# Reading a minibinder's interface with a SnoaL-like domain

The starting design was a helical minibinder of 94 residues, modelled against a SnoaL-like domain.

Target sequence: MQKNIGSVNNAKQVVMSFVEALGNQDYKSARSYASDNMSFLGPLASHDSADAYFKDMERLRLPKFEIKKVVADGNDVCLFYDLNVGTPPVAVFVCGWYHVNDEGKISSLRVVFDPRHFLQQQQQKK

Starting design: SPKTKEEVVEAIRGAIIIVLMAFGGAGTSELLDVFEENVNNGKLRKEAVAESMRKVFKKLGVSDEEIEQYVSLFLSQLSDIPDEVDDEAAKQPN

Predicted structure:
Amino acid sequence: MQKNIGSVNNAKQVVMSFVEALGNQDYKSARSYASDNMSFLGPLASHDSADAYFKDMERLRLPKFEIKKVVADGNDVCLFYDLNVGTPPVAVFVCGWYHVNDEGKISSLRVVFDPRHFLQQQQQKK
Amino acid sequence: SPKTKEEVVEAIRGAIIIVLMAFGGAGTSELLDVFEENVNNGKLRKEAVAESMRKVFKKLGVSDEEIEQYVSLFLSQLSDIPDEVDDEAAKQPN
Repeated sequence: MQKNIGSVNNAKQVVMSFVEALGNQDYKSARSYASDNMSFLGPLASHDSADAYFKDMERLRLPKFEIKKVVADGNDVCLFYDLNVGTPPVAVFVCGWYHVNDEGKISSLRVVFDPRHFLQQQQQKK
Repeated sequence: SPKTKEEVVEAIRGAIIIVLMAFGGAGTSELLDVFEENVNNGKLRKEAVAESMRKVFKKLGVSDEEIEQYVSLFLSQLSDIPDEVDDEAAKQPN
């Protein structure tokens, strides 16, 4: 009967391992933390399977996630992070909401960011 | 200052990602196809990618005004990148 009573910490650990693997372009390891039917909703795409999500991630090759804050409530984990994209790098502040199912796999992921930062930066160059 | 082909490829990839993040809609696969086709053909011209980007956004129903904002954003990330990465010219001594 000894089950992971610290499910909050376990869910947090799963999500942190997932994003670490993504940021290292270790898609095999990252995939192992996701359920087959993981739903993804983000500004760039939506997917109803982990395989479809990873097809895009392998093409995007996102840089390392610079984690700013982690908040967990049960099996829901929210990450606040920067992605440093481009040359020279522009920091994009992102919030991700992950749900970890009873099998210890990420079953849903929703990602948001504010695109106006890029448009404001463009205006500031003038 | 001169940049390697690899640095130019990564700069253009980053600029594409920034536009995709700013756009926030469907079309990720189509824009990535445009980038990859240009990279695979060895003809990395930022204006050619921008022209293809306009076509993709137009097909997605984006207004002309917004398209030009996205294209301007894309090009602004590449101001230090030459208009053309010339693989054929790199084989010719100067």

All structures and binding effects described here were computed, not measured.

The binder's first helix laid Ile17, Ile18, Leu20, Met21 and Ala22 across a hydrophobic target surface formed by Leu44, Leu60, Val85, Val90, Val92, Phe113 and Phe118. Earlier in that helix, Glu10 and Arg13 met the target's Arg61. From the second helix, Asp33 and Glu36 formed salt bridges with target Arg59, while the fourth helix hydrogen-bonded to target Gln122.

## 1. R13D

The replacement R13D brought a large predicted loss. The binder's Arg13 had hydrogen-bonded to the backbone of target Arg59 and rested against target Arg61, despite their shared positive charge. With aspartate, the complex could not be modelled reliably. Arginine's reach may have mattered more than charge complementarity here.

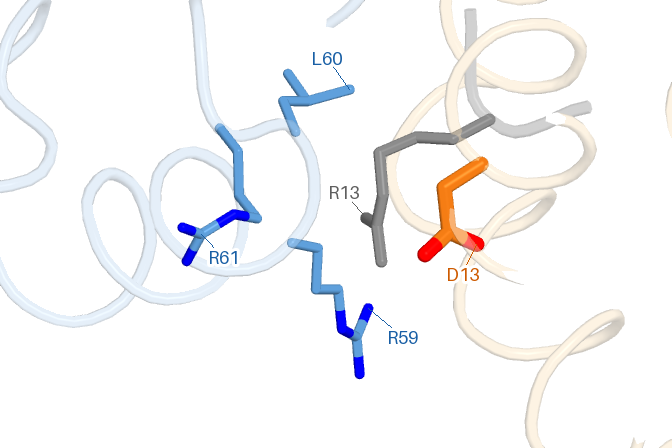
R13D, with the old side chain in gray, the new one in orange, and target residues Arg59, Leu60 and Arg61 in blue. Here and below, any dashes link polar atoms that lie close in one sampled model; the discussion ignores those that don't recur across predictions.

## 2. G24E

G24E ranked higher than the starting design. In the loop after the binder's first helix, Gly24 had only grazed target Pro43, whereas glutamate lay against target Pro115. Its methylene groups probably gave the proline ring a surface that glycine could not offer. This variant became the best design so far.

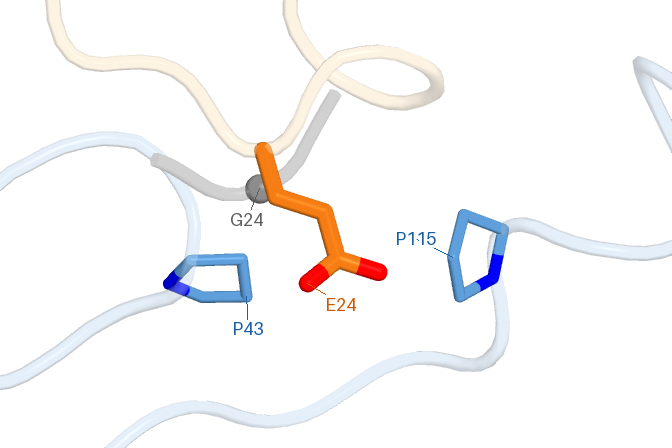
G24E beside target residues Pro43 and Pro115.

## 3. R13Q and L32F

The variant combining R13Q and L32F was expected to be a much weaker binder than the best design so far. Binder Arg13 had contacted the target's Arg59 and Arg61, and binder Leu32 its Arg59 and Leu60. No dependable arrangement emerged afterwards. The shorter glutamine, the bulkier phenylalanine or both could have been responsible.

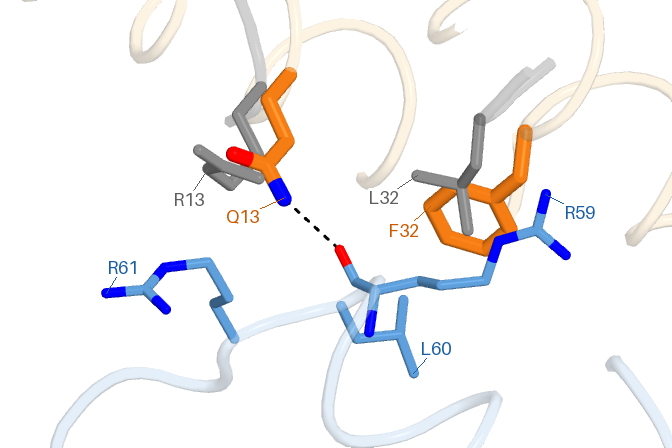
R13Q and L32F with target residues Arg59, Leu60 and Arg61.

## 4. E10D and T28M

Together, E10D and T28M produced a large predicted gain. In the binder's second helix, Thr28 had hydrogen-bonded to the backbone of target Leu44; methionine instead settled against target Leu60. Binder Glu10 had already lost its starting salt bridge, and aspartate found no lasting partner either. Elsewhere, binder Ser76 gained a hydrogen bond to target Gln122.

A flexible, nonpolar side chain reaching the hydrophobic surface was a plausible explanation, although neither replacement was tested alone. Both were carried forward.

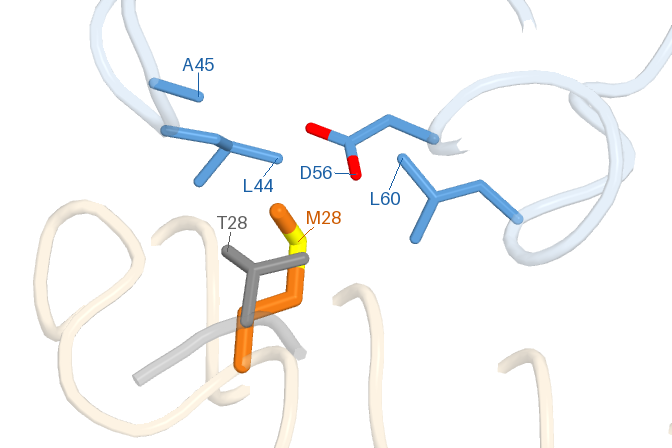
T28M among target residues Leu44, Ala45, Asp56 and Leu60.

## 5. D33Y

D33Y ranked far lower than the best design so far. Asp33, on the binder's second helix, had formed a salt bridge with target Arg59, and the tyrosine variant had no convincing placement on the target. Losing the negative charge was a likely cause, though the large ring may also have been hard to accommodate.

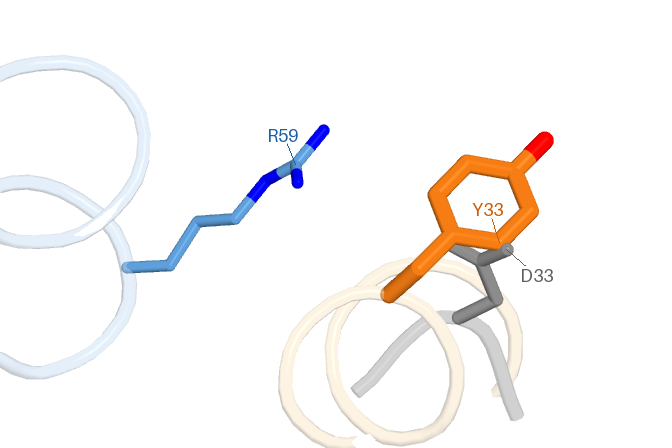
D33Y next to target residue Arg59.

## 6. E36F

E36F was expected to hurt binding substantially. One helical turn beyond Asp33, the binder's Glu36 had also paired with target Arg59. Phenylalanine still leaned on that arginine, but contact without an opposite charge was apparently a poor substitute. The hydrogen bond from binder Ser76 to target Gln122 disappeared too.

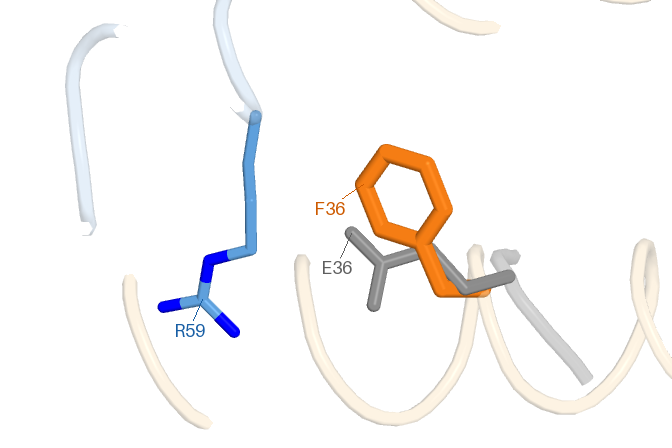
E36F next to target residue Arg59.

## 7. G25L

A large predicted loss followed G25L. The binder's loop residue Gly25 had by now only brushed target Pro43 and Leu44, and with leucine the binding geometry became uncertain. Such light contacts did not explain the loss. The loop may have needed glycine's small size or its unusual backbone freedom.

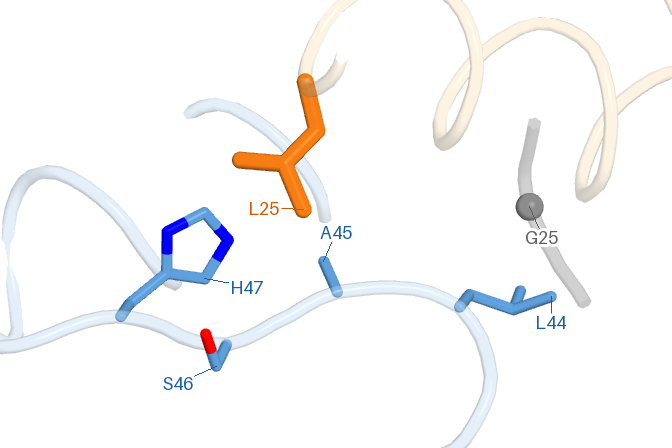
G25L, laid onto the earlier design's pose, with target residues Leu44, Ala45, Ser46 and His47.

## 8. E88K

E88K left the ranking essentially unchanged. Neither glutamate nor lysine at this position in the binder's fifth helix kept in contact with the target. Binder Ser72, Leu73 and Ser76 all lost their interactions with target Gln122, which suggested that these contributed little. The replacement was not kept.

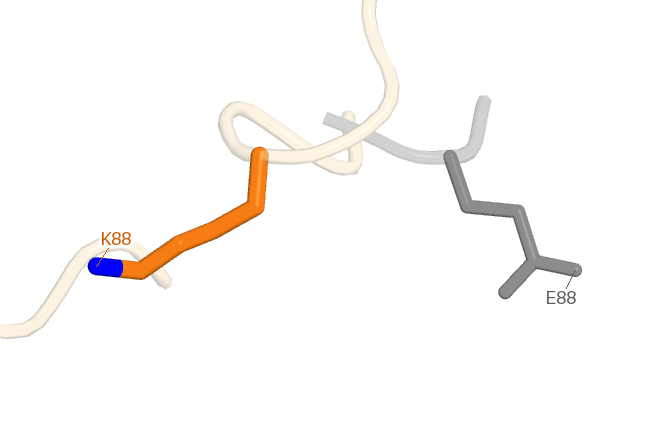
E88K, with the old binder laid onto the new pose and no target residue close enough to draw.

## 9. S76Q

The S76Q variant ranked about level with the best design so far. In the binder's fourth helix, serine's hydrogen bond to target Gln122 gave way to a glancing contact from the longer glutamine. That bond again looked dispensable, perhaps because water could satisfy the same polar groups. Serine stayed.

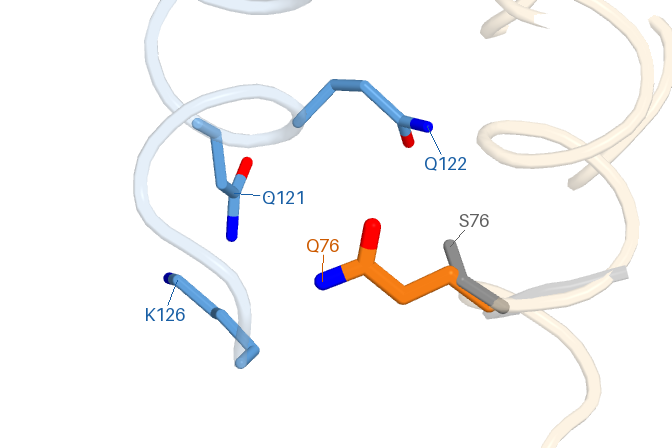
S76Q near target residues Gln121, Gln122 and Lys126.

## 10. R13Q and G14W

Pairing R13Q with G14W gave a variant expected to bind much more weakly. In the binder's first helix, Arg13 had lain along target Arg61, while Gly14 had skimmed target Val85 and Gly86. The new complex was too uncertain to interpret. Tryptophan may have lacked room, but its effect could not be separated from the removal of arginine.

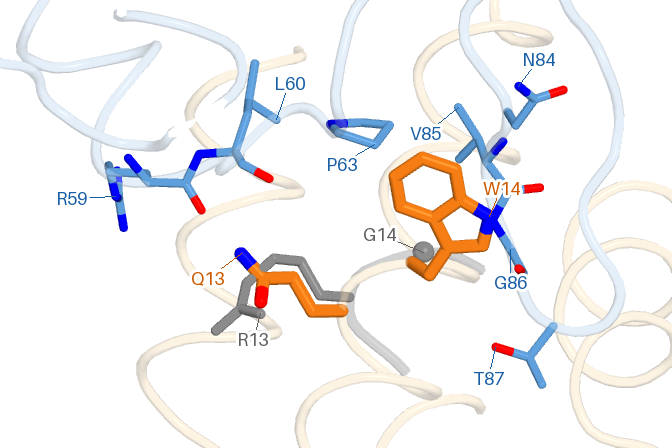
R13Q and G14W, laid onto the earlier design's pose, with target residues including Arg59, Leu60, Val85 and Gly86.

## 11. A22M and L32V

With A22M and L32V, the design ranked far lower. Binder Ala22 had sat against target Phe118, and binder Leu32 against target Arg59; the variant yielded no trustworthy fit. Methionine might have crowded a snug site, while valine, shorter and less suited to helices, might have weakened the support for the arginine.

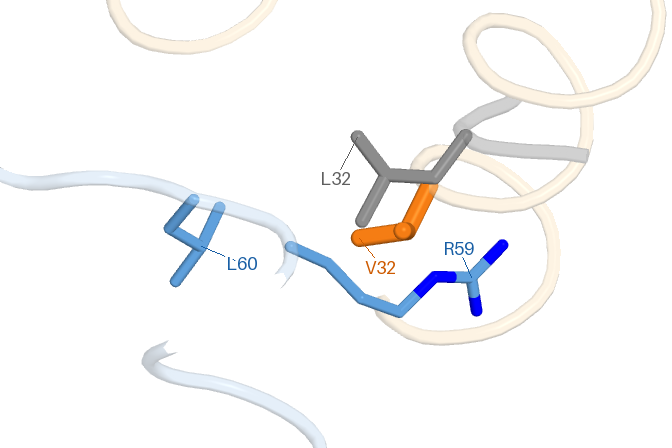
L32V, laid onto the earlier design's pose, with target residues Arg59 and Leu60.

## 12. M28F

M28F was expected to make little difference to binding. The binder's Met28 had touched target Leu60, and phenylalanine extended that contact to target Leu44 and Asp56. The site seemed to accept either large hydrophobic side chain, with no reward for the broader footprint. Methionine was retained.

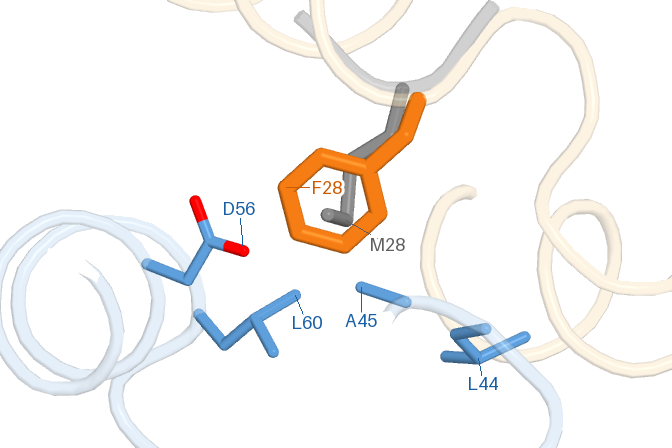
M28F among target residues Leu44, Ala45, Asp56 and Leu60.

## 13. I17T and A22E

I17T and A22E together caused a large predicted loss. In the binder's first helix, Ile17 had nestled against target Leu60 and Val85, but threonine scarcely reached Leu60. Where binder Ala22 had met target Phe118, glutamate contacted Arg116, Phe118 and Leu119, hydrogen-bonding to the backbone of the latter two.

Contacts shifted elsewhere too, including a new hydrogen bond from binder Gln77 to the backbone of target Thr87. The additions may have been outweighed by lost hydrophobic contact, the cost of placing a charge on a nonpolar surface, or both.

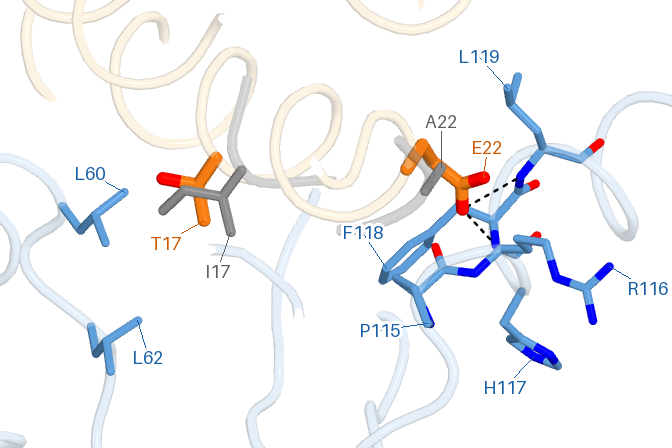
I17T and A22E with target residues including Leu60, Arg116, Phe118 and Leu119.

## 14. L32P and E36G

The combination of L32P and E36G was expected to hurt badly. Binder Leu32 and Glu36 had both engaged target Arg59, through nonpolar contact and a salt bridge respectively. Without them, the binder could not be positioned with confidence. Proline and glycine also tend to destabilize helices, so the second helix itself may have suffered.

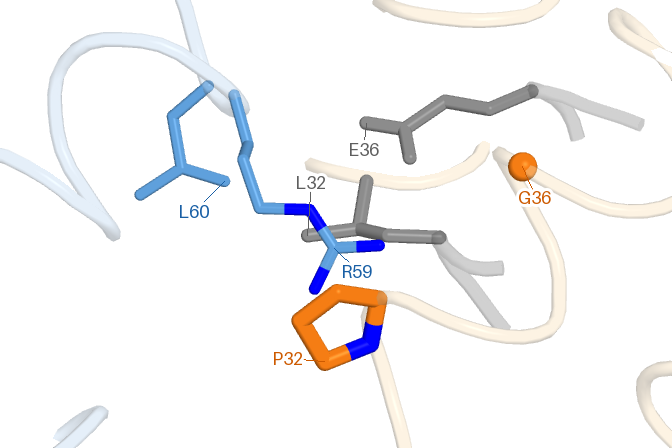
L32P and E36G, laid onto the earlier design's pose, with target residues Arg59 and Leu60.

## 15. E36Q

E36Q ranked far below the best design so far. The salt bridge from binder Glu36 to target Arg59 dwindled to a faint touch. Elsewhere, binder Arg13 and Leu20 regained contacts with target Arg59 and Leu44, and binder Ser72 lost its hydrogen bond to target Gln122.

Glutamine has nearly the shape of glutamate but is neutral. Taken with E36F, this result pointed to negative charge as the important property at this position.

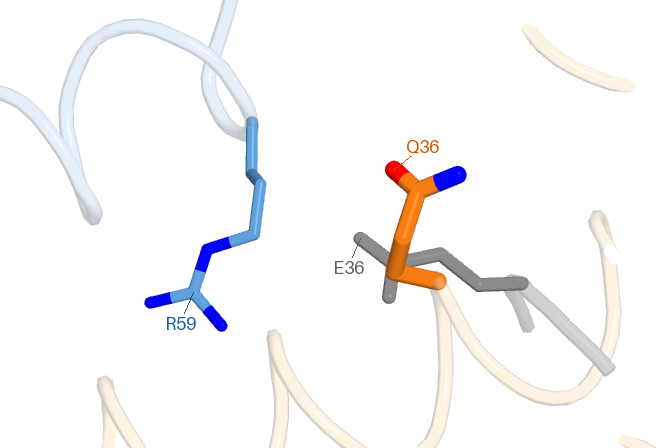
E36Q next to target residue Arg59.

## 16. Q92L

Q92L brought no appreciable predicted gain or loss. This position in the binder's terminal loop had no persistent target partner before or after. Binder Leu73 and Ser76 let go of target Gln122, once more without apparent cost. The replacement was not carried forward.

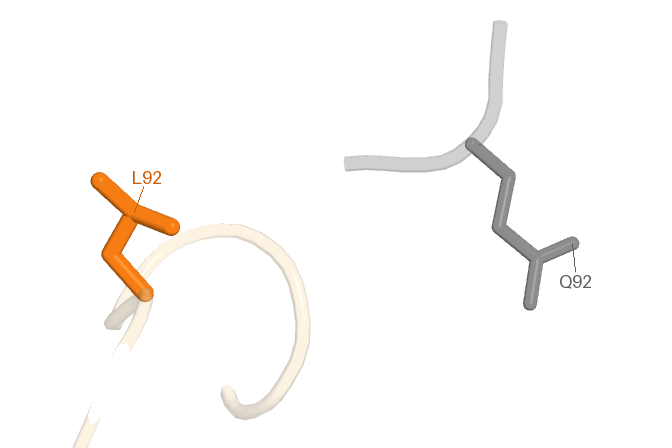
Q92L, with the old binder laid onto the new pose and no target residue near enough to show.

## 17. A22E and M28R

The variant carrying A22E and M28R was expected to be a far weaker binder. The binder's Ala22 and Met28 had rested on target Phe118 and Leu60 respectively, and no reliable complex was found after the change. Both replacements brought charge to hydrophobic contacts, a plausible penalty, although their shares of the loss were unknown.

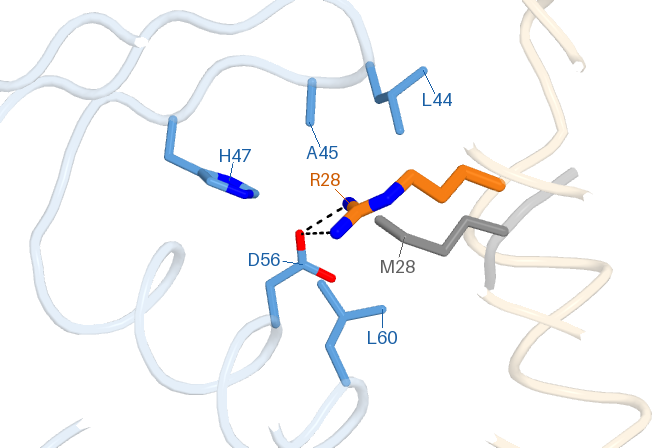
M28R with target residues Leu44, Ala45, His47, Asp56 and Leu60.

## 18. F23S and E66K

F23S and E66K together were expected to help binding. Position 23, in the binder's first helix, made no sustained target contact with either side chain. In the fourth helix, Lys66 just reached target Leu119, where Glu66 had had no regular partner. Binder Leu20 also returned to target Leu44.

These contacts did not clearly explain the gain or assign it to either replacement. Both were kept.

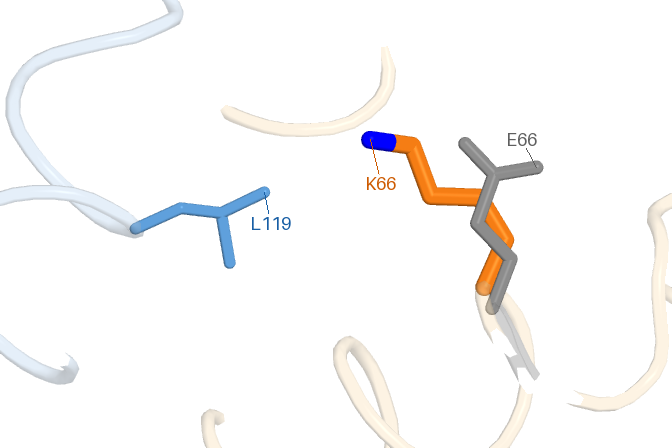
E66K near target residue Leu119.

## The final design

The overall best design carried E10D, F23S, G24E, T28M and E66K. It ranked far higher than the start, and its interface was predicted with confidence.

Final sequence: SPKTKEEVVDAIRGAIIIVLMASEGAGMSELLDVFEENVNNGKLRKEAVAESMRKVFKKLGVSDEKIEQYVSLFLSQLSDIPDEVDDEAAKQPN

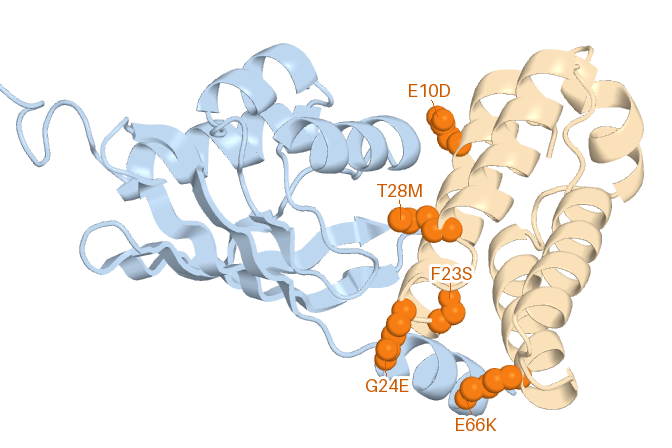
The whole final complex, with the target in pale blue, the binder in pale orange and the side chains that differ from the start as orange spheres.

## What this target wants from a binder

The predictions favored a hydrophobic face on the binder's first helix. Ile17, Ile18, Leu20, Met21 and the small Ala22 covered the target's nonpolar surface from Leu44 and Leu60 to Phe118, although Ile18, Leu20 and Met21 were never varied. Methionine or phenylalanine suited binder position 28, near target Leu44 and Leu60.

They also favored negative charge around target Arg59, supplied by binder Asp33 and Glu36 with Leu32 alongside. The evidence was clearest at Glu36, where even glutamine brought a large predicted loss. Elsewhere on the binder, the preferred residues were a long arginine at 13, glutamate at 24 against target Pro115, and glycine at 25.

The single changes to avoid were neutral residues at binder positions 33 or 36, aspartate at 13 and leucine at 25. Bulk at 14 or 22, polarity at 17, charge at 22 or 28, and replacements of Leu32 also looked unfavorable, but were seen only in pairs. Hydrogen bonds to target Gln122 appeared optional, and additional contacts alone did not ensure a higher ranking.